# Substitutions in a minibinder against a DUF6036 protein

The starting design was a 74-residue minibinder that lay strand against strand with its target, a DUF6036 domain-containing protein from a candidate division KSB1 bacterium. All structures and binding outcomes here were computed, not measured.

Target sequence: MLKRYLALFRALNAARVKYLVIGGLAAIAYGIPRSTKDADIAVLPSEKTYTKLLKVFKALRLGTAYLTDPEKMMKSKITIFDDYIRVDVLSEAPGLDFQRCWENRNVLKIDGVRINFVSLDDLIHLKRAAGRQGDLADAEILKKIRDGAV

Starting binder: MKIIVKLHPTAMGASDKVLDFKKELARYYLKPDEVTMFLTKKGGYYIARIEDEKGEVLLWIYLKEEAANNPLIF

This is the structural model for those sequences.
């Protein structure tokens, strides 16, 4: 599960891409007991960032990366690369302030790989801003984990 | 949701394979009746562009055809 994405995160780090793991992988990292088949990463949209990102994806042999370019990604809020792994790249999400989340990020080392996660507080905020019943349920579980009740 | 091109089951290799576009839209808070999808096949890949009513791009999906666990659903 998370092991499938270690090569991705190692390559993103080597290319100095500023990314924040959000969504399902972040929830799992903080203790929500479920699985996910995708990685959701938030980035600050820029031609430089998307150029680096696509170079990483091509080096990882994600053929879907050849179907787009930084200009197309700049003109969209979300780009999904559904390949042998799935990576969802978000420039926008409800409640997301990238720079503030980046400054508060939680860097966890998993099997020797540093991974940039949004903080637990920021993940709770993102879940509450998203506002669907499942997101609100996740936010309550994460709050209990933060507060030591579980 | 408006779909400009609908994939034929034989183009997917098996009649039971369906891409779940409604699930993808819901995942990202998009309402099906407020968007138009343009679907194109390019080699072993599918490209979906989802636009709002003003023609602005909300979402790109780049899908490898061999991802059998991601069926097409309309």
């Amino acid at each position: 599960m998370l092991k499938r994405y270690l090569a991705l995160f190692r390559a993103l780090n080597a290319a100095r891409v500023k990314y924040l793991v959000i969504g399902g992988l972040a929830a799992i990292a903080y203790g929500i007991p479920r699985s996910t088949k995708d990685a959701d990463i938030a980035v600050l949209p820029s031609e430089k960032t998307y150029t680096k990102l696509l170079k990483v994806f091509k080096a990882l042999r994600l053929g879907t990366a050849y179907l787009t370019d930084p200009e197309k990604m700049m003109k969209s809020k979300i780009t999904i690369f559904d390949d042998y792994i799935r990576v969802d790249v978000l420039s926008e999400a409800p409640g997301l302030d990238f720079q503030r989340c980046w400054e508060n990020r939680n860097v966890l080392k998993i099997d020797g790989v540093r991974i940039n996660f949004v903080s637990l507080d920021d993940l709770i905020h993102l879940k509450r801003a998203a506002g669907r019943q499942g997101d609100l349920a996740d936010a309550e579980i994460l709050k209990k984990i933060r507060d030591g009740a579980v | 949701m408006k779909i400009i091109v609908k994939l034929h089951p034989t183009a997917m290799g098996a009649s039971d394979k369906v891409l779940d576009f409604k699930k993808e839209l819901a995942r990202y808070y998009l309402k099906p009746d407020e968007v138009t999808m343009f679907l194109t096949k390019k080699g072993g890949y599918y490209i979906a562009r989802i636009e709002d009513e003003k023609g602005e791009v909300l979402l790109w999906i780049y899908l490898k055809e061999e991802a059998a666990n991601n069926p097409l659903i309309f």

The binder's fourth strand, Leu58 to Lys64, made backbone hydrogen bonds along target Ser76 to Asp82, with side chains covering the hydrophobic Ile78 and Ile80 in that stretch. Its third strand rested on the target helix carrying Leu67. Its first helix reached target Asp38, Asp40 and Asp88, as well as the region around Arg132.

Each trial was compared with the baseline, meaning the best design up to that point. All substitutions were in the binder.

## Trial 1: W60E + Y62H

Both positions lay in the pairing strand. Trp60 touched target Thr79, while Tyr62 nestled among target Thr64, Leu67, Thr68, Thr79 and Phe81, hydrogen bonding to Thr68.

The variant scored below the baseline and could not be placed reliably. A charge at 60 or a smaller ring at 62 may have hurt, but there were no contacts to check.

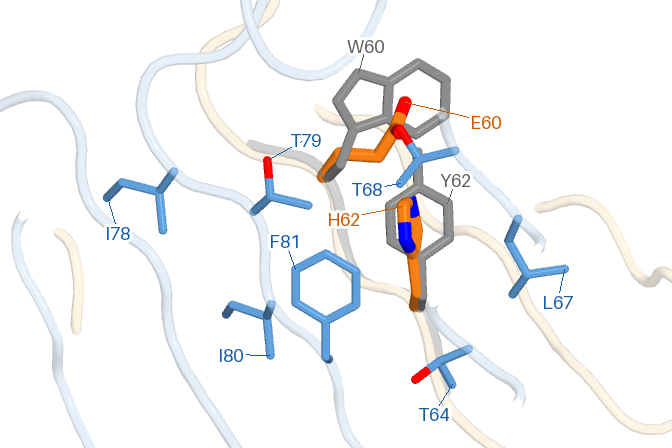
W60E and Y62H near target Leu67, Thr68, Thr79 and Phe81, with old side chains gray, new ones orange and target residues blue. These views use one predicted model apiece and draw its polar contacts as dashes; a bond that most other predictions lack is treated as absent in the text.

## Trial 2: R27K + L59F

Arg27, in the first helix, formed salt bridges with target Asp38, Asp40 and Asp88. Leu59, in the pairing strand, covered target Ile78 and Ile80.

The modelled interaction got weaker. Both replacements kept those partners, but binder Tyr28 lost target Ile80, and binder Leu58 lost its bond to target Ser76. The bulkier phenylalanine may have displaced its neighbors.

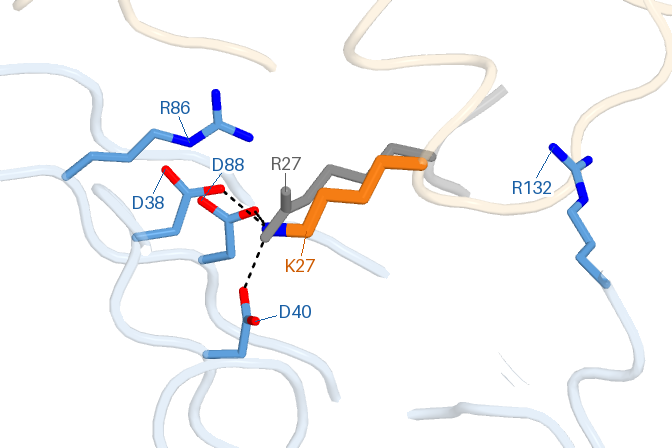
R27K beside target Asp38, Asp40, Arg86 and Asp88.

## Trial 3: I50V + W60I

Ile50, in the third strand, had no lasting target contact. Trp60 leaned on target Thr79 and paired through its backbone with Ile78 and Ile80.

The predicted effect was positive, and both substitutions entered the baseline. Ile60 kept the pairing and touched target Ser76 instead of Thr79. Beta-branched residues suit strands, which might explain the gain, though neither change was tested alone.

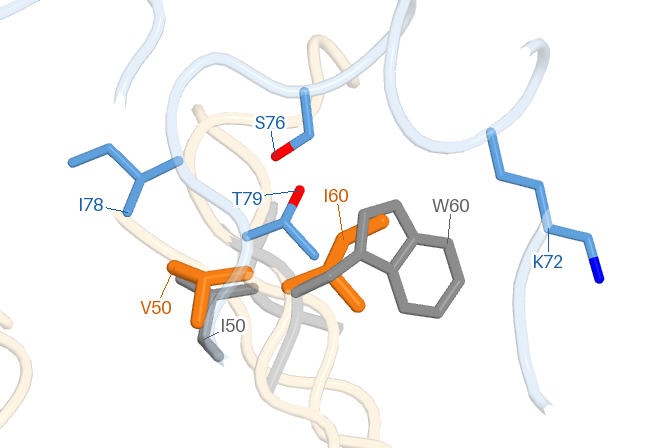
W60I and I50V, with target Lys72, Ser76, Ile78 and Thr79.

## Trial 4: A26Y + I60Y

The backbone of Ala26, in the first helix, bonded to target Arg132, and Ile60 sat against target Ser76.

The score was essentially unchanged, so the baseline stayed. Tyr26 kept the backbone bond, and Tyr60 additionally reached target Lys72 and Thr79. Covering more of the target brought no predicted advantage here.

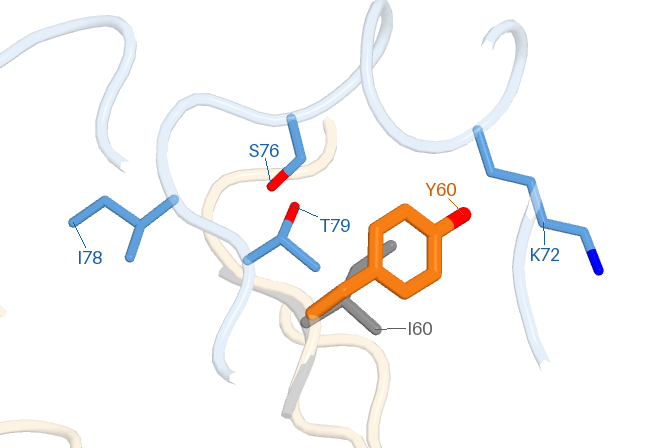
I60Y near target Lys72, Ser76 and Thr79.

## Trial 5: Y45Q + I60M

Tyr45, in the third strand, lay across target Gly63, Thr64 and Leu67. The Ile60 side chain met target Ser76.

The calculation disfavored this pair. Gln45 retained only target Leu67, while Met60 added target Thr79. A flat ring fits well over a helix surface at a glycine, so losing it plausibly outweighed anything methionine offered.

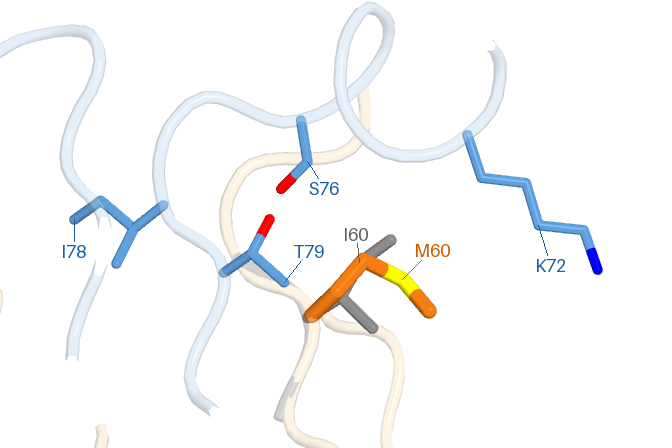
I60M alongside target Ser76, Ile78 and Thr79.

## Trial 6: Y29R + I60Y

Tyr29, in the first helix, contacted target Pro94, Ala130 and Arg132 and hydrogen bonded to Arg132 and Asp135. Ile60 rested on target Ser76.

The result was about level with the baseline, which was retained. Arg29 bonded only to the backbone of target Ala130, and Tyr60 again reached target Lys72 and Thr79. Either the ring at 29 mattered little or the changes offset each other.

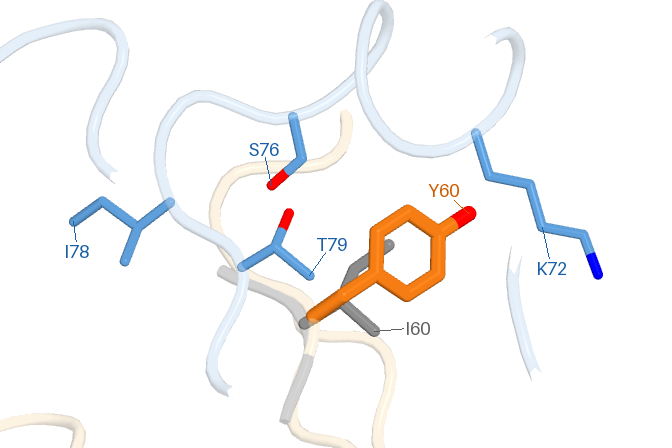
I60Y with target Lys72, Ser76, Ile78 and Thr79.

## Trial 7: L58I + I61F + L63D

Along the pairing strand, Leu58 touched target Lys77, Ile61 touched target Ile80, and Leu63 touched target Asp82.

This variant scored far below the baseline. Asp63 put a negative charge beside target Asp82, making repulsion a likely contributor. Ile58 also lost side-chain contact with target Lys77, and although Phe61 still met target Ile80, binder Tyr62 came off target Phe81.

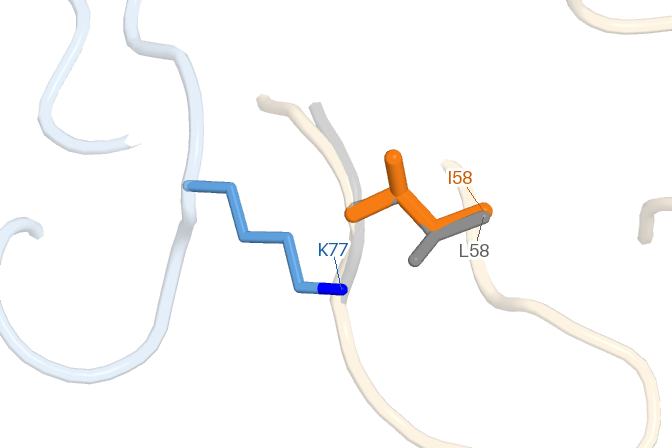
L58I next to target Lys77.

## Trial 8: A67N + L72V

Neither Ala67, in the binder's second helix, nor Leu72, in the following loop, touched the target consistently.

The modelled interaction got stronger, and both substitutions were carried forward. Asn67 hydrogen bonded to the side chain of target Asp82 and the backbone of Asp82 and Asp83. Its neutral amide probably extended the interface past the strand, although Val72, still without a steady contact, could have helped indirectly.

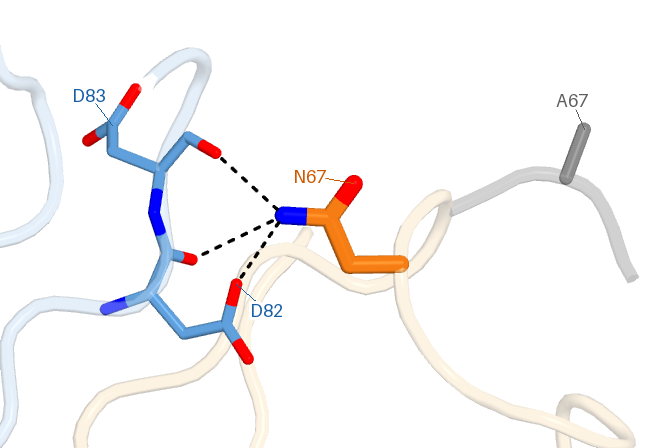
A67N near target Asp82 and Asp83, with the old binder laid onto the new pose.

## Trial 9: L58Y + I60Q

Leu58 and Ile60 lay against target Lys77 and Ser76, respectively, and both took part in the backbone pairing.

The variant was inferior by the score. The pairing survived, and Gln60 added a bond to the backbone of target Lys72, but binder Tyr62 lost target Phe81. Giving up a branched hydrophobic residue may have cost more than the new hydrogen bonds returned.

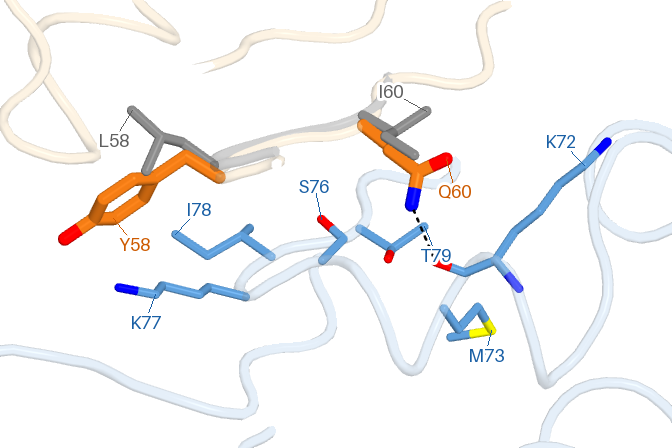
L58Y and I60Q beside target Lys72, Ser76, Lys77 and Ile78.

## Trial 10: F21Y + L25V

Phe21 and Leu25 belonged to the first helix, and neither had a stable target partner.

The predicted effect was negative. The new residues made no steady contact either, yet the binder shifted, breaking the links from its Glu24, Ala26 and Arg27 to target Arg86, Arg132 and Asp38, respectively. Its tail gained backbone bonds to those arginines. Altered packing within the binder may have moved the helix.

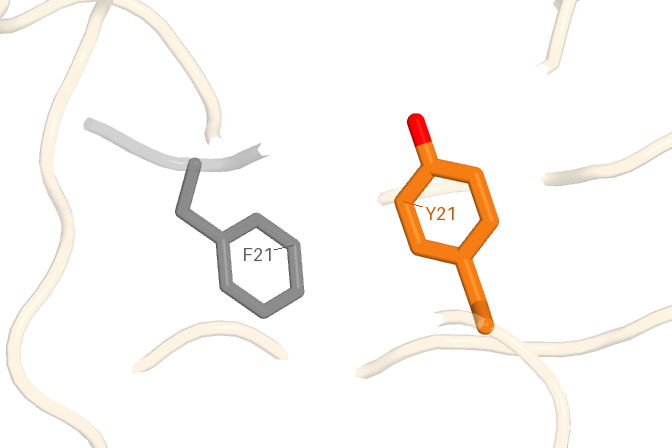
F21Y, with the old binder laid onto the new pose and no target residue close enough to draw.

## Trial 11: R27E + L59M + K64A

Arg27 faced the target's aspartate cluster, and Leu59 covered target Ile78 and Ile80. Lys64, ending the pairing strand, had a salt bridge to target Asp83.

The combination scored below the baseline. Met59 kept its partners, but Glu27 brought like charge near target Asp38 and Asp40, Ala64 could not form the salt bridge, and binder Asn67 lost its hydrogen bonds. Poorer charge matching was a likely cause.

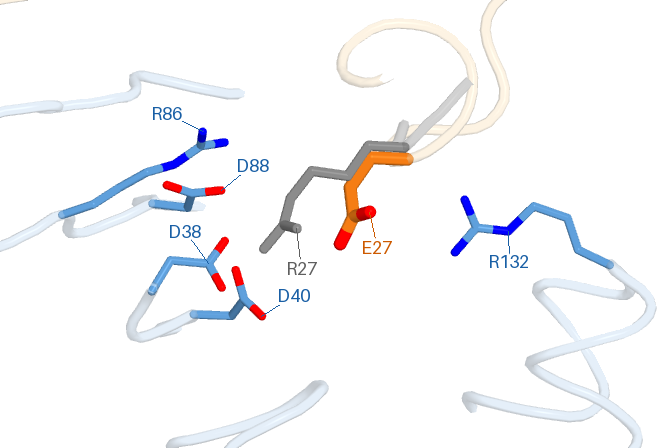
R27E among target Asp38, Asp40, Asp88 and Arg132.

## Trial 12: L59V + N67D

Leu59 sat over target Ile78 and Ile80, while Asn67 bonded to target Asp82 and Asp83.

The modelled interaction got much weaker. Val59 still reached both isoleucines, but Asp67 had no lasting contact. Aspartate lacks the amide's hydrogen bond donor and was probably repelled by this acidic patch. The shorter valine may have added to the loss.

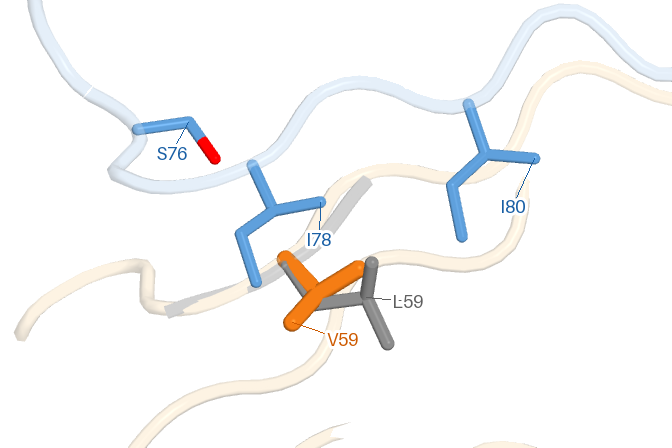
L59V near target Ser76, Ile78 and Ile80.

## Trial 13: Y29K + Y62H

Tyr29 touched target Pro94, Ala130 and Arg132 and bonded to Asp135. Tyr62 spanned the target's Leu67 helix and its strand residues Thr79 and Phe81.

The predicted effect was roughly neutral, and neither change was kept. Lys29 held only target Ala130. His62 lost target Thr79 and Phe81 but preserved the helix packing and backbone pairing, which apparently sufficed. That cast suspicion on W60E in trial 1, though the backgrounds differed.

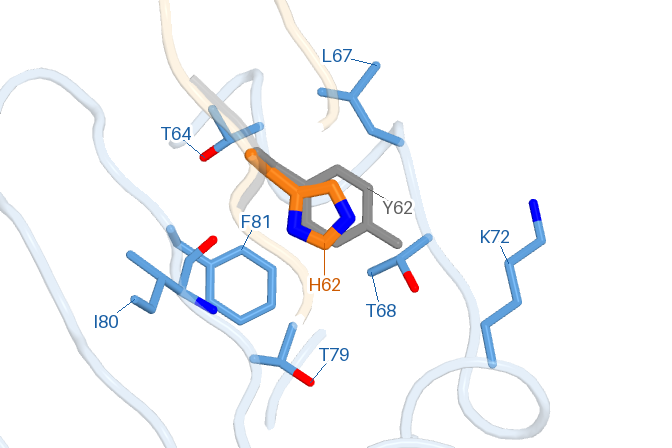
Y62H with target Thr64, Leu67, Thr68 and Ile80.

## Trial 14: L59F + K64R

Leu59 contacted target Ile78 and Ile80, and Lys64 paired its charge with target Asp83.

The calculation disfavored the variant. Arg64 kept the salt bridge and added target Tyr84, but Phe59 lost target Ile80. Binder Arg27 and Tyr28 also lost bonds to target Asp38 and Asp88, respectively. As in trial 2, a ring at 59 may have crowded the first helix.

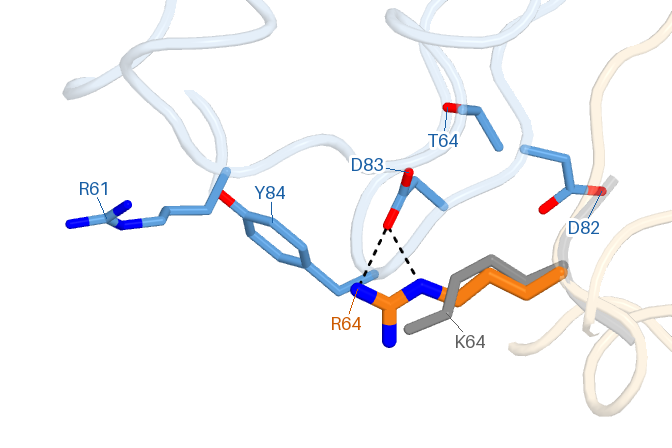
K64R beside target Asp82, Asp83 and Tyr84.

## Trial 15: E24I + Y45L + L58Q

Glu24, in the first helix, formed a salt bridge with target Arg86. Tyr45 covered target Gly63, Thr64 and Leu67, and Leu58 met target Lys77.

This design was far inferior by the score, with no dependable placement on the target. Disturbing separate parts of the interface together may have been too much, but the individual effects could not be separated.

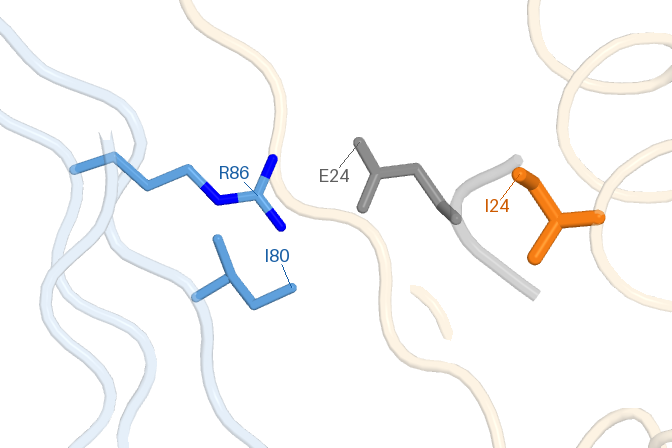
E24I near target Ile80 and Arg86, with the variant laid onto the earlier design's pose.

## Trial 16: L63A + K64P

Leu63 rested against target Asp82. Lys64 paired with that residue's backbone and formed a salt bridge to target Asp83.

The pair scored below the baseline. Ala63 still contacted target Asp82, but Pro64 only grazed it, and binder Asn67 lost its bonds to the target backbone. Proline has no backbone NH to donate, so it probably frayed the end of the pairing.

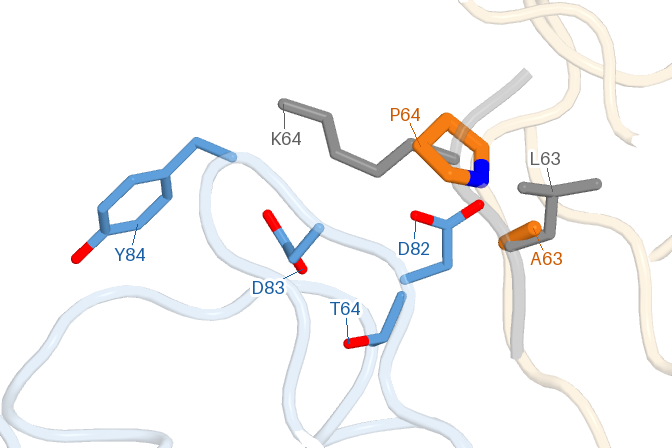
L63A and K64P with target Thr64, Asp82, Asp83 and Tyr84.

## Trial 17: R27H + I60Y + I61F

Arg27 engaged target Asp38, Asp40 and Asp88, while Ile60 and Ile61 touched target Ser76 and Ile80, respectively.

The predicted effect was negative. Tyr60 added target Lys72 and Phe61 added target Asp82, but His27 merely brushed target Arg86 and Asp88. Histidine is shorter than arginine and mostly uncharged, so the lost salt bridges were a plausible cause, perhaps alongside extra bulk at 61.

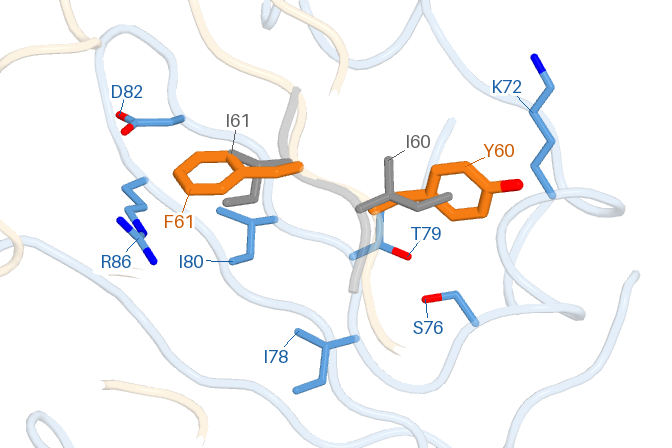
I60Y and I61F near target Lys72, Ser76, Ile80 and Asp82.

## Trial 18: D20N + F21Y + K22L

Asp20, Phe21 and Lys22 were neighbors in the first helix, all without persistent target contacts.

The modelled interaction got much stronger, and this variant became the baseline. Tyr21 lay against target Asp82 and hydrogen bonded to it, while Asn20 and Leu22 made no steady contact. Binder Leu25 gained target Ile80, and binder Tyr28 bonded to target Arg132. The salt bridges from binder Glu24 to target Arg86 and binder Arg27 to target Asp38 disappeared.

The helix seemed to have settled differently. F21Y had also appeared in the disfavored trial 10, so any benefit from its hydroxyl probably depended on the changes at 20 and 22, or on keeping Leu25.

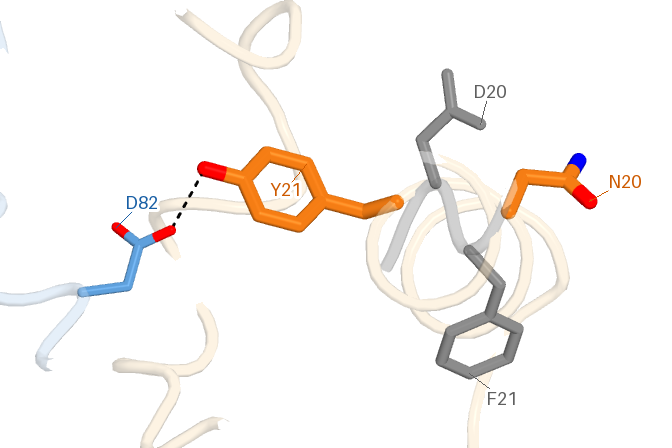
D20N and F21Y with target Asp82, the old binder laid onto the new pose.

## The resulting design and what the predictions favor

The best design came from trial 18 and scored far above the start, with a confidently predicted interface. It carried D20N + F21Y + K22L + I50V + W60I + A67N + L72V.

Final binder: MKIIVKLHPTAMGASDKVLNYLKELARYYLKPDEVTMFLTKKGGYYIARVEDEKGEVLLIIYLKEENANNPVIF

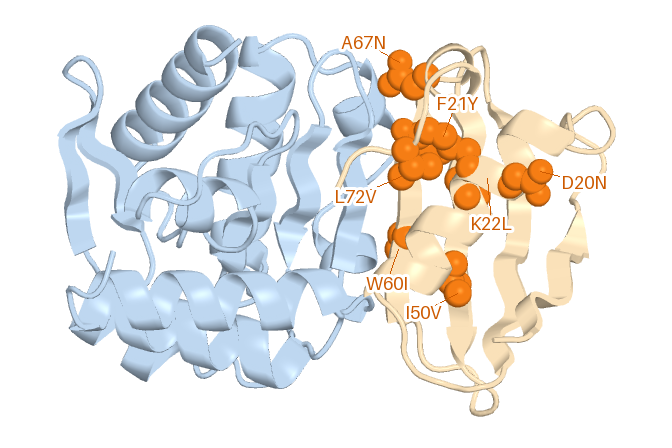
The whole final complex, with the target pale blue, the binder pale orange and side chains that differ from the start as orange spheres.

The predictions favored a binder strand at 58 to 64 paired with target Ile78 to Asp82. Its preferred side chains were aliphatic: leucine at 58 and 63, Leu59 and Ile61 over the target's isoleucines, and isoleucine at 60, where tyrosine also appeared tolerable. Binder rings at 45 and 62 covered the target's Leu67 helix.

Around target Asp82, the favored designs offered neutral hydrogen bond donors, Tyr21 and Asn67. The first helix's contacts depended on its pose. Every variant replacing binder Arg27 scored lower in the earlier arrangement, yet in the final one binder Tyr29 bonded to target Asp40 and Asp88, with binder Tyr28 at target Arg132. The earlier tolerance for replacing Tyr29 may therefore not carry over.

The calculation disfavored designs with acidic residues at binder positions 27, 60, 63 or 67, phenylalanine at 59 or 61, proline at 64, or no ring at 45. Because substitutions always came in groups, these preferences are inferences. Overall, the predictions favored intact strand pairing, modestly sized hydrophobic side chains over target Ile78 and Ile80, and hydrogen bond donors facing the target's aspartates.